The target was the DUF5675 domain-containing protein from Herelleviridae sp.

Target sequence: MMKTLELILSRTKFNDKRTIGELFVDGVKLADTLEDTLRELPEKCPYTSKFKPCACPEKVYGQTCIPAGRYRVRYLYSNRFKRKYPCVQNVPHFLGILIHAGSNEEHSKGCILVGTLAQDGQHLVDTFKARDKVCNIVEDAEKSGVQVWITIKNEK

Starting minibinder sequence: QLSSYELIKILLKLRKKSPLQNRPYILIQIFQILEDDPGADDDYIRLYREANGGPPGGGDDDDDDDERLFPLLGYDDADDDDDRRRRRRRRQ

Modelled complex:
């Protein structure tokens, strides 16, 4: 039986600007999360299934979080950031989804931002510390031959 | 009775000596300490650098500066194909 490391992203707060959640590994909280607005997207995307950018009208570019579901995560080099980041694989409607540091929804076009939720409930602080924890566990899992998976749940 | 700092230090040394397949479990134990004592996050980063010669996840000290520039660099969650189409329009 192949071993896996299971990340759980529990989305708990939703509004027209952002989605707030918590990221766990084996029941241990790693970080708070911030993503773009939750929108209802078709289950399949005719564009991203052919490795093309999504042009579905239901997706508001740069303002939509990825669909809930279970995704493989790989620790891959990003030309944007010139280092490795956790990359969420095979996401319908989206290409290039990373888990990375960032303060608010303007820093994301579908990526999952990690940090500590500020008192205003509208942005993240200490985002580099959270990024380092997530990157470290994903890297260790890959080096050990363990597949990393993230399950994203909408806890309305 | 050991402090969070002392426990994290011990666990990071143990991780370095451990076979690769055990290392994620040791990190999860460290993360449990951090969940119970959030002030120890700085200790984890510092001690990790001391034990391993660099920050967790293989970055360098300049990563923090790069991430502060996220809005200025126009980062895109989609891969380079979206950026190539917008950049091709600008080149025209």
């Amino acid at each position: 039986m192949m071993k896996t490391l299971e990340l759980i992203l529990s989305r708990t707060k939703f509004n027209d600007k952002r989605t707030i959640g918590e990221l766990f590994v084996d029941g241990v909280k790693l970080a708070d999360t911030l993503e773009d607005t939750l929108r209802e997207l078709p289950e399949k995307c005719p564009y991203t299934s052919k490795f093309k950018p999504c042009a579905c009208p239901e997706k508001v570019y740069g303002q939509t979080c990825i669909p809930a579901g279970r995704y493989r995560v790989r620790y891959l080099y990003s030309n944007r950031f010139k280092r490795k980041y956790p990359c969420v694989q095979n996401v319908p409607h989206f290409l290039g989804i990373l888990i990375h540091a960032g303060s608010n929804e303007e820093h994301s076009k579908g990526c999952i931002l990690v940090g500590t939720l500020a008192q205003d409930g509208q942005h993240l602080v200490d985002t580099f510390k959270a990024r380092d924890k997530v990157c470290n566990i994903v890297e260790d899992a890959e080096k050990s031959g363990v597949q990393v998976w993230i399950t994203i749940k909408n806890e309305k | 009775q050991l402090s969070s700092y002392e426990l994290i230090k011990i666990l990071l040394k143990l991780r370095k000596k451990s076979p690769l397949q055990n290392r994620p479990y040791i990190l999860i134990q460290i993360f449990q300490i951090l969940e119970d004592d959030p002030g120890a996050d700085d200790d984890y980063i510092r001690l990790y650098r001391e034990a391993n010669g660099g920050p967790p996840g293989g970055g360098d000290d300049d990563d923090d500066d790069d991430e502060r520039l996220f809005p200025l660099l126009g980062y895109d969650d989609a891969d380079d194909d979206d950026d190539r189409r917008r950049r091709r329009r600008r080149r025209q």

All structures and binding effects described here came from computation rather than measurement.

## Mutant 1: Ala78Ser

With Ala78Ser, the binder was predicted to bind about as well as the starting design, which remained the working design. In a binder loop, Ala78 had grazed target Leu95; after the binder repositioned, serine grazed target Lys109 and Cys111 instead. Neither small side chain appeared to contribute much.

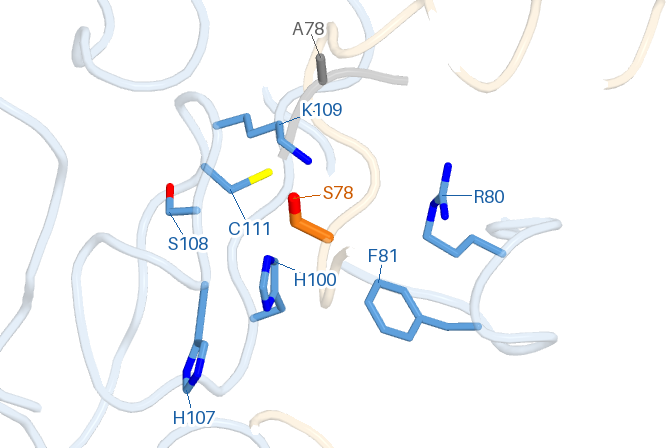
Ala78Ser near target Lys109 and Cys111, with the old binder overlaid on the new pose (old side chain gray, new orange, target residues blue). Only one of the repeated predictions is pictured each time, with dashes for its possible hydrogen bonds; the description keeps to bonds found in a majority of the models.

## Mutant 2: Phe70Tyr/Asp77Asn

When Phe70Tyr/Asp77Asn was introduced, predicted binding weakened, and the pair was dropped. In binder helix 5, Phe70 had rested against target Ala101 and Gly102, whereas tyrosine reached only Ala101. The loop residue Asn77 hydrogen-bonded to the backbone of target Lys109, where aspartate had made only glancing contacts. The binder moved, however, separating its Leu34 from target Lys133 and its Ile45 from target Asp132. The lost packing may have outweighed the new bond, but neither substitution could be blamed individually.

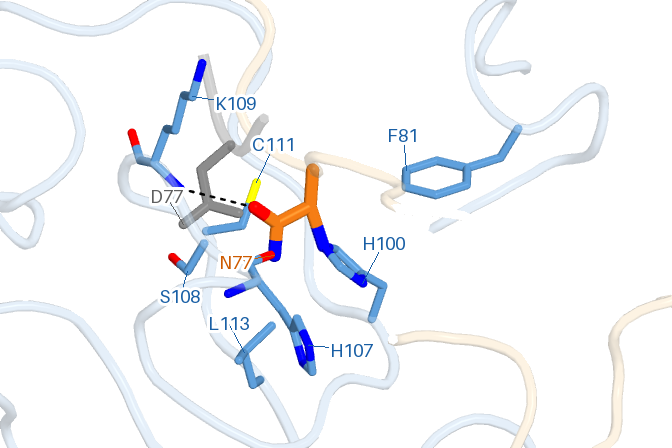
Asp77Asn near target His107, Lys109 and Cys111, with the old binder overlaid on the new pose.

## Mutant 3: Leu27Lys

Following Leu27Lys, the binder was expected to bind far less tightly, and leucine was kept. Leu27, in binder helix 2, had lain against Asn136, Ile137 and Asp140 of a target helix. No reliable binding mode emerged for the mutant. Burying a charge beside Ile137 was probably too costly, even with the acidic Asp140 nearby.

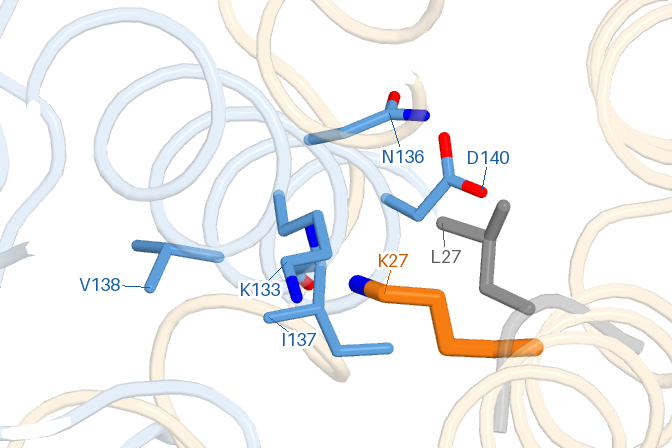
Leu27Lys overlaid on the earlier design's pose, beside target Asn136, Ile137 and Asp140.

## Mutant 4: Pro24Gly/Glu67Asp

Versus the working design, Pro24Gly/Glu67Asp bound far worse in the prediction and was discarded. Pro24 in binder helix 2 had fitted against target Asp140, Ala141 and Ser144. Glu67 in helix 5 had contacted target Phe128, hydrogen-bonded to Tyr85 and formed a salt bridge with Arg131. The mutant could not be placed with confidence. Glycine removes a rigid packing surface and aspartate shortens the acid's reach, so either could have contributed.

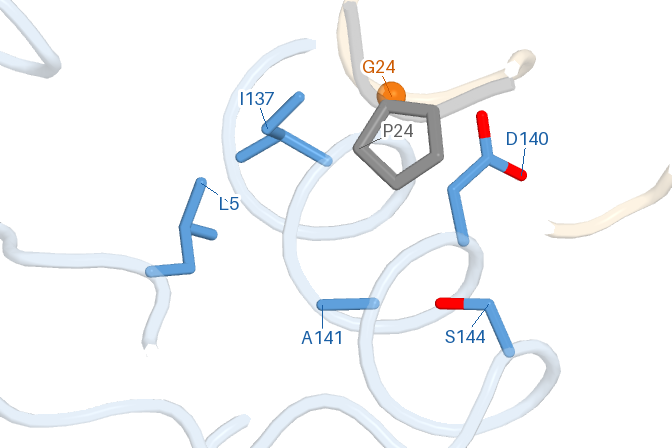
Pro24Gly beside target Asp140, Ala141 and Ser144.

## Mutant 5: Arg15Tyr

With Arg15Tyr, the binder was predicted to bind more avidly, and this mutant became the working design. Arg15 in binder helix 1 had formed a salt bridge with target Asp140. Tyrosine both hydrogen-bonded to that residue and packed against it, plausibly a better bargain than an exposed ion pair. The binder also resettled, bringing its Pro24 and Tyr25 against target Met2, although Pro24 left target Ser144 and binder Tyr48 lost its hydrogen bond to target Asn136.

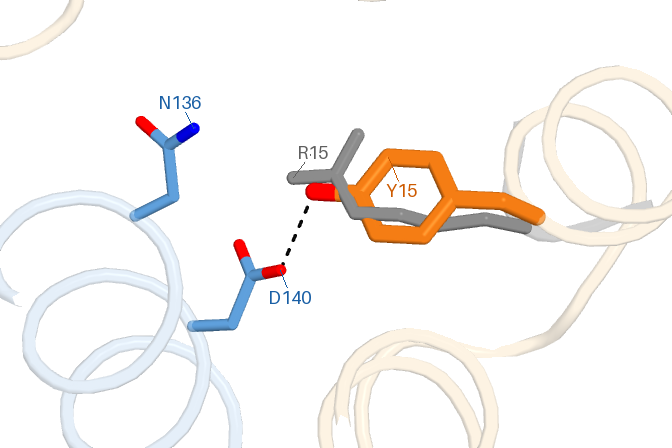
Arg15Tyr beside target Asn136 and Asp140.

## Mutant 6: Phe70Leu

When Phe70Leu was introduced, computed binding stayed about the same, and phenylalanine was retained. Its ring had touched target Ala101, Gly102 and Phe128, whereas leucine found no lasting partner in the altered pose. A salt bridge from binder Asp81 to target Lys59 also disappeared. These contacts seemed dispensable.

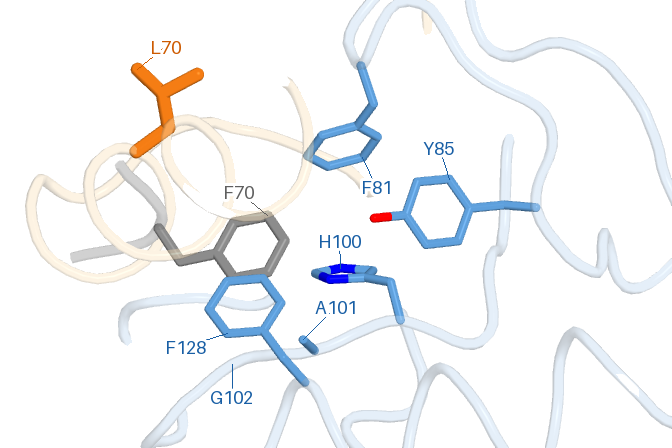
Phe70Leu near target Ala101, Gly102 and Phe128.

## Mutant 7: Phe31Pro

Following Phe31Pro, modelled binding was far weaker, and the substitution was rejected. Phe31 in binder helix 2 had nestled among target Leu30, Lys133 and Ile137, and the mutant yielded no dependable complex. Proline probably both vacated this largely nonpolar site and distorted the helix, since it lacks a backbone amide hydrogen.

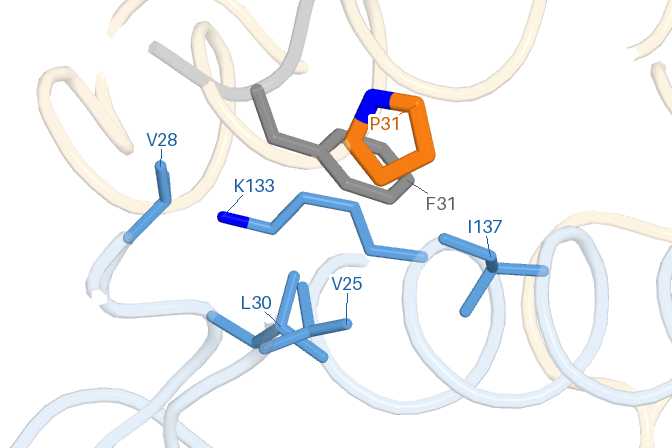
Phe31Pro overlaid on the earlier design's pose, beside target Leu30, Lys133 and Ile137.

## Mutant 8: Asp63Glu/Arg85Tyr

Versus the working design, Asp63Glu/Arg85Tyr was predicted to bind about equally well and was not adopted. In binder helix 4, Glu63 lost aspartate's faint contact with target Phe128. In helix 6, Tyr85 lay against target Phe51 and Lys52, where arginine had been unengaged. Meanwhile, binder Pro24 and Tyr25 lost, respectively, packing and a hydrogen bond with target Met2, perhaps cancelling any gain.

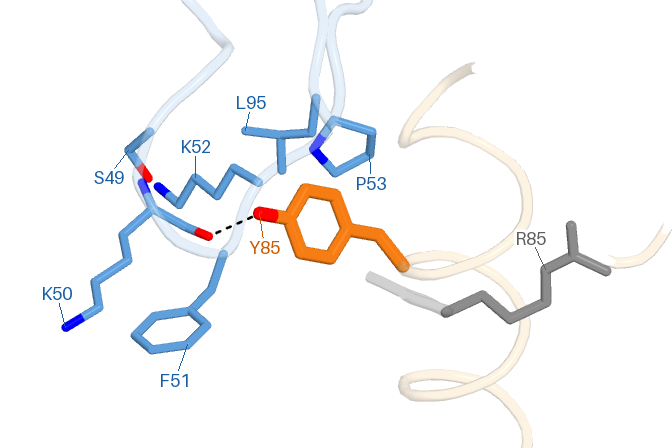
Arg85Tyr near target Phe51 and Lys52, with the old binder overlaid on the new pose.

## Mutant 9: Glu67Arg/Arg84Ala

With Glu67Arg/Arg84Ala, the binder was expected to bind much as before, and the working design stood. Binder Glu67 no longer had a stable partner in that design, and arginine found none either, which may explain why the charge reversal was tolerated. In helix 6, Ala84 brushed target Tyr61 where arginine had brushed Phe51.

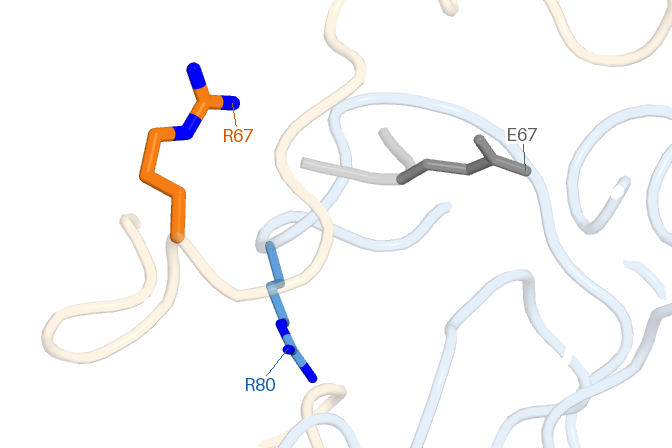
Glu67Arg near target Arg80, with the old binder overlaid on the new pose.

## Mutant 10: Arg88Trp

When Arg88Trp was introduced, predicted binding hardly changed, and arginine was kept. Neither side chain at this helix 6 position engaged the target consistently, so the large ring apparently had nothing to cover. The binder moved, and its Pro24 left target Met2.

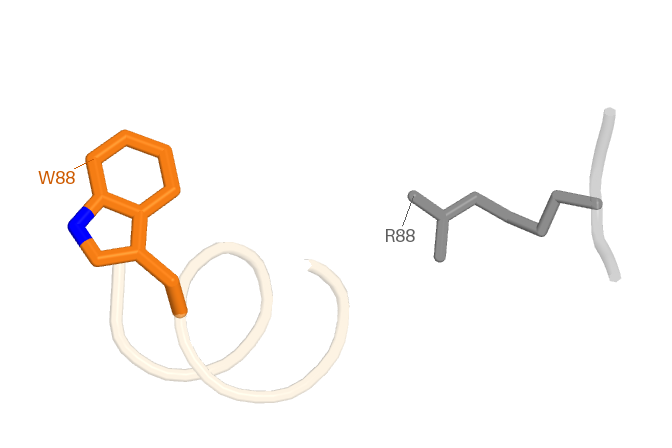
Arg88Trp with the old binder overlaid on the new pose and no target residue close enough to draw.

## Mutant 11: Glu35Asp/Asp83Glu

Following Glu35Asp/Asp83Glu, the binder was predicted to bind far less tightly, and both substitutions were dropped. Glu35 in binder helix 2 had packed against target Lys29 and hydrogen-bonded to its backbone; the shorter aspartate scarcely reached it. Asp83 in helix 6 had contacted target Lys50 and Phe51 and bonded to the Lys52 backbone, all of which glutamate lost as the binder shifted. Side-chain length evidently could matter even with charge preserved, although the two effects were not separated.

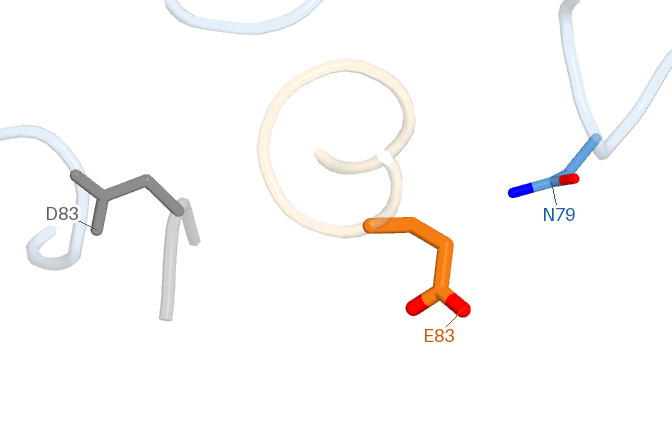
Asp83Glu near target Asn79, with the old binder overlaid on the new pose.

## Mutant 12: Tyr25Ile

Versus the working design, Tyr25Ile showed similar computed binding and was not carried forward. Tyr25 in binder helix 2 had leaned on target Met2 and hydrogen-bonded to its backbone, while isoleucine only skimmed it. Contacts with this probably mobile chain end seemed to be worth little.

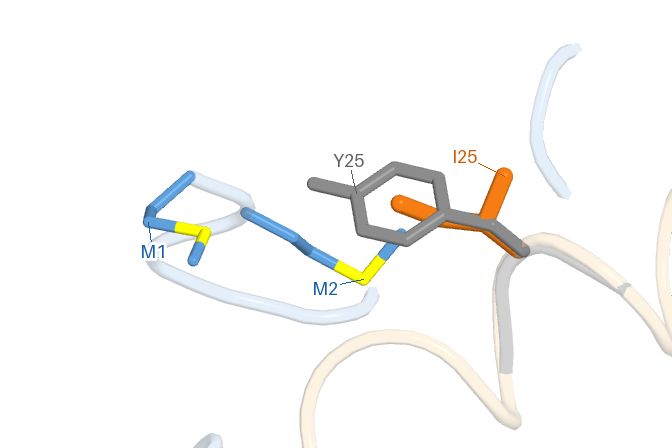
Tyr25Ile beside target Met1 and Met2.

## Mutant 13: Glu67Leu

With Glu67Leu, the binder was predicted to bind about as avidly as before, and glutamate was retained. Unlike the unengaged glutamate, leucine settled against the nonpolar target residues Phe81, Ala101 and Phe128. However, binder Phe70 exchanged target Phe128 for Arg80, which binder Asp76 no longer touched. Packing appeared to have been redistributed rather than improved.

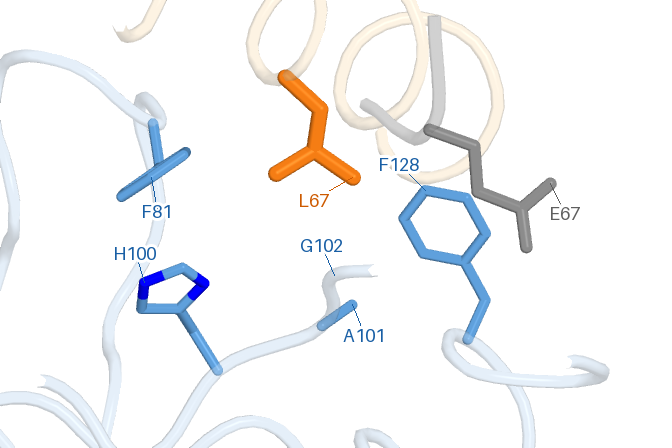
Glu67Leu near target Phe81, Ala101 and Phe128, with the old binder overlaid on the new pose.

## Mutant 14: Asp66Glu/Arg88Trp

When Asp66Glu/Arg88Trp was introduced, modelled binding remained about level, and the working design was unchanged. The binder loop residue Asp66 had grazed target Phe128, but neither Glu66 nor Trp88 held a contact. Binder Pro24, Ile45 and Phe70 also lost packing with target Met2, Asp132 and Phe128, respectively. The contacts did not explain why this carried no evident cost.

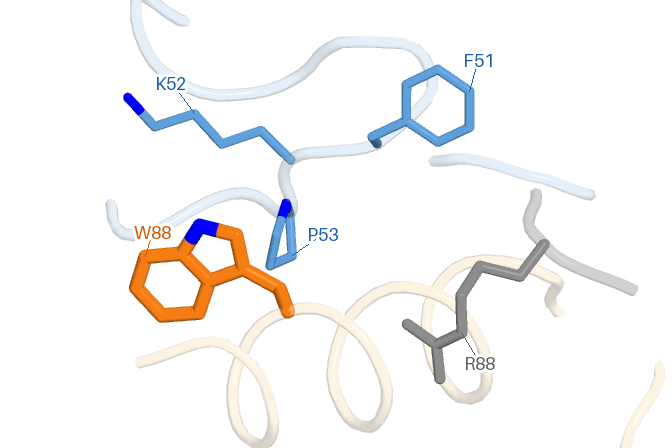
Arg88Trp near target Phe51, Lys52 and Pro53, with the old binder overlaid on the new pose.

## Mutant 15: Asp41Phe/Arg84Ala

Following Asp41Phe/Arg84Ala, the binder was predicted to bind more tightly, and this mutant became the working design. Asp41 in binder helix 3 had formed a salt bridge with target Lys133. Phenylalanine instead lay against target Lys129 and Lys133, whose long methylene chains can support an aromatic ring. Ala84 gave up arginine's slight contact with target Phe51.

In the adjusted pose, binder Pro24 and Ile28 gained packing with target Ala141 and Val28, respectively, while salt bridges to target Lys129 and Lys59 were lost. The contacts made Phe41 the likelier contributor, but neither substitution was tested alone.

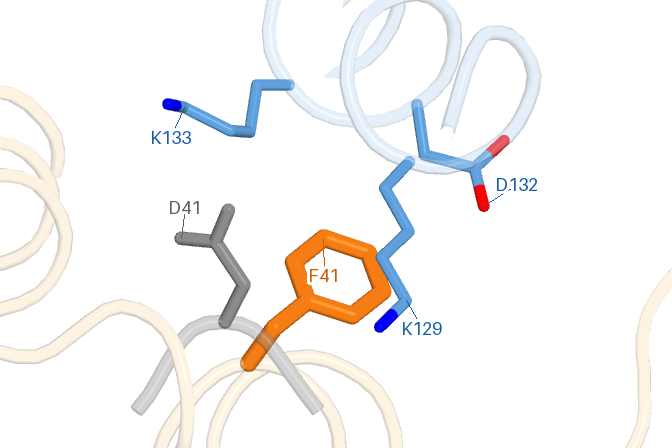
Asp41Phe beside target Lys129, Asp132 and Lys133.

## Mutant 16: Phe31Tyr

Versus the working design, Phe31Tyr was predicted to bind far worse and was rejected. Binder Phe31 had still occupied the site formed by target Leu30, Lys133 and Ile137, and adding just a hydroxyl left no credible binding mode. Together with the proline result, this suggested a snug, nonpolar site that needed filling but could not accommodate an extra polar group.

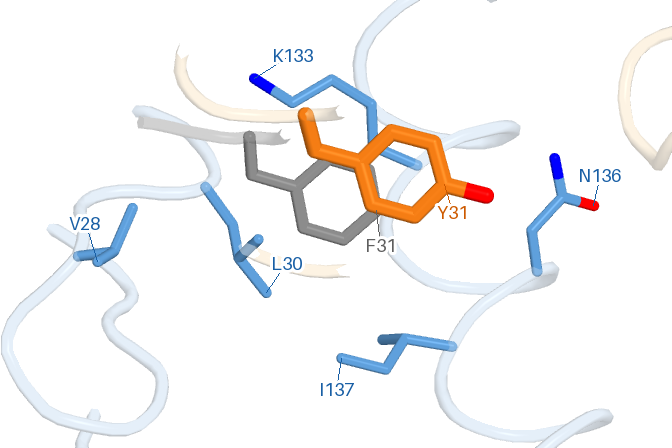
Phe31Tyr overlaid on the earlier design's pose, beside target Leu30, Lys133 and Ile137.

## Mutant 17: Glu35Gln

With Glu35Gln, the binder was expected to bind about as well as before, and glutamate was kept. Binder Glu35 had packed against target Lys29, whereas glutamine hydrogen-bonded to its backbone. The charge thus seemed unnecessary. Reach may have mattered more, although the shorter aspartate had been tested only in combination.

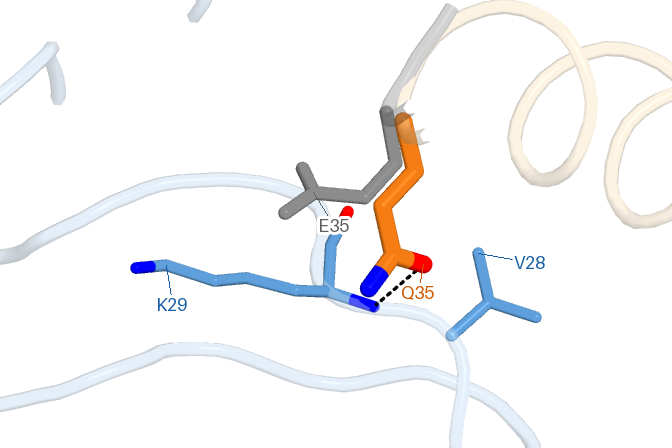
Glu35Gln beside target Val28 and Lys29.

## Final design and target preferences

The best design was mutant 15, which carried Arg15Tyr/Asp41Phe/Arg84Ala. It was predicted to bind far better than the starting design, with a confidently modelled interface.

Final sequence: QLSSYELIKILLKLYKKSPLQNRPYILIQIFQILEDDPGAFDDYIRLYREANGGPPGGGDDDDDDDERLFPLLGYDDADDDDDARRRRRRRQ

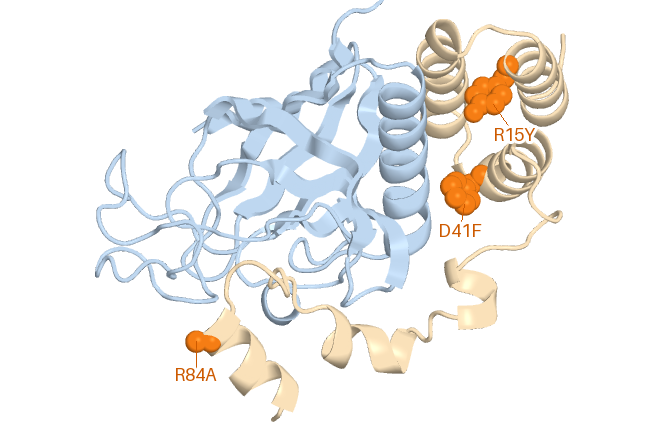
The final complex, with the target pale blue, the binder pale orange and the side chains that differ from the start as orange spheres.

The predictions favored a nonpolar face on binder helix 2, where Pro24, Leu27, Ile28 and Phe31 converged on target Ile137 and together covered nearby Val25, Val28, Leu30 and Ala141. Leucine suited position 27 and phenylalanine position 31, while glutamate or glutamine served at position 35 against target Lys29.

Around this core, the predictions favored aromatic residues over salt-bridging ones: Tyr15 against target Asp140 and, less certainly, Phe41 across target Lys129 and Lys133. Binder Tyr44 and Tyr48 hydrogen-bonded to target Asn136 and Asp140, respectively, but were not varied. Binder positions 25, 67, 78 and 88 tolerated change without predicted benefit, as did position 70 with leucine.

The predictions argued against lysine at binder position 27, proline or tyrosine at position 31, and the pairs Pro24Gly/Glu67Asp, Glu35Asp/Asp83Glu and, less strongly, Phe70Tyr/Asp77Asn.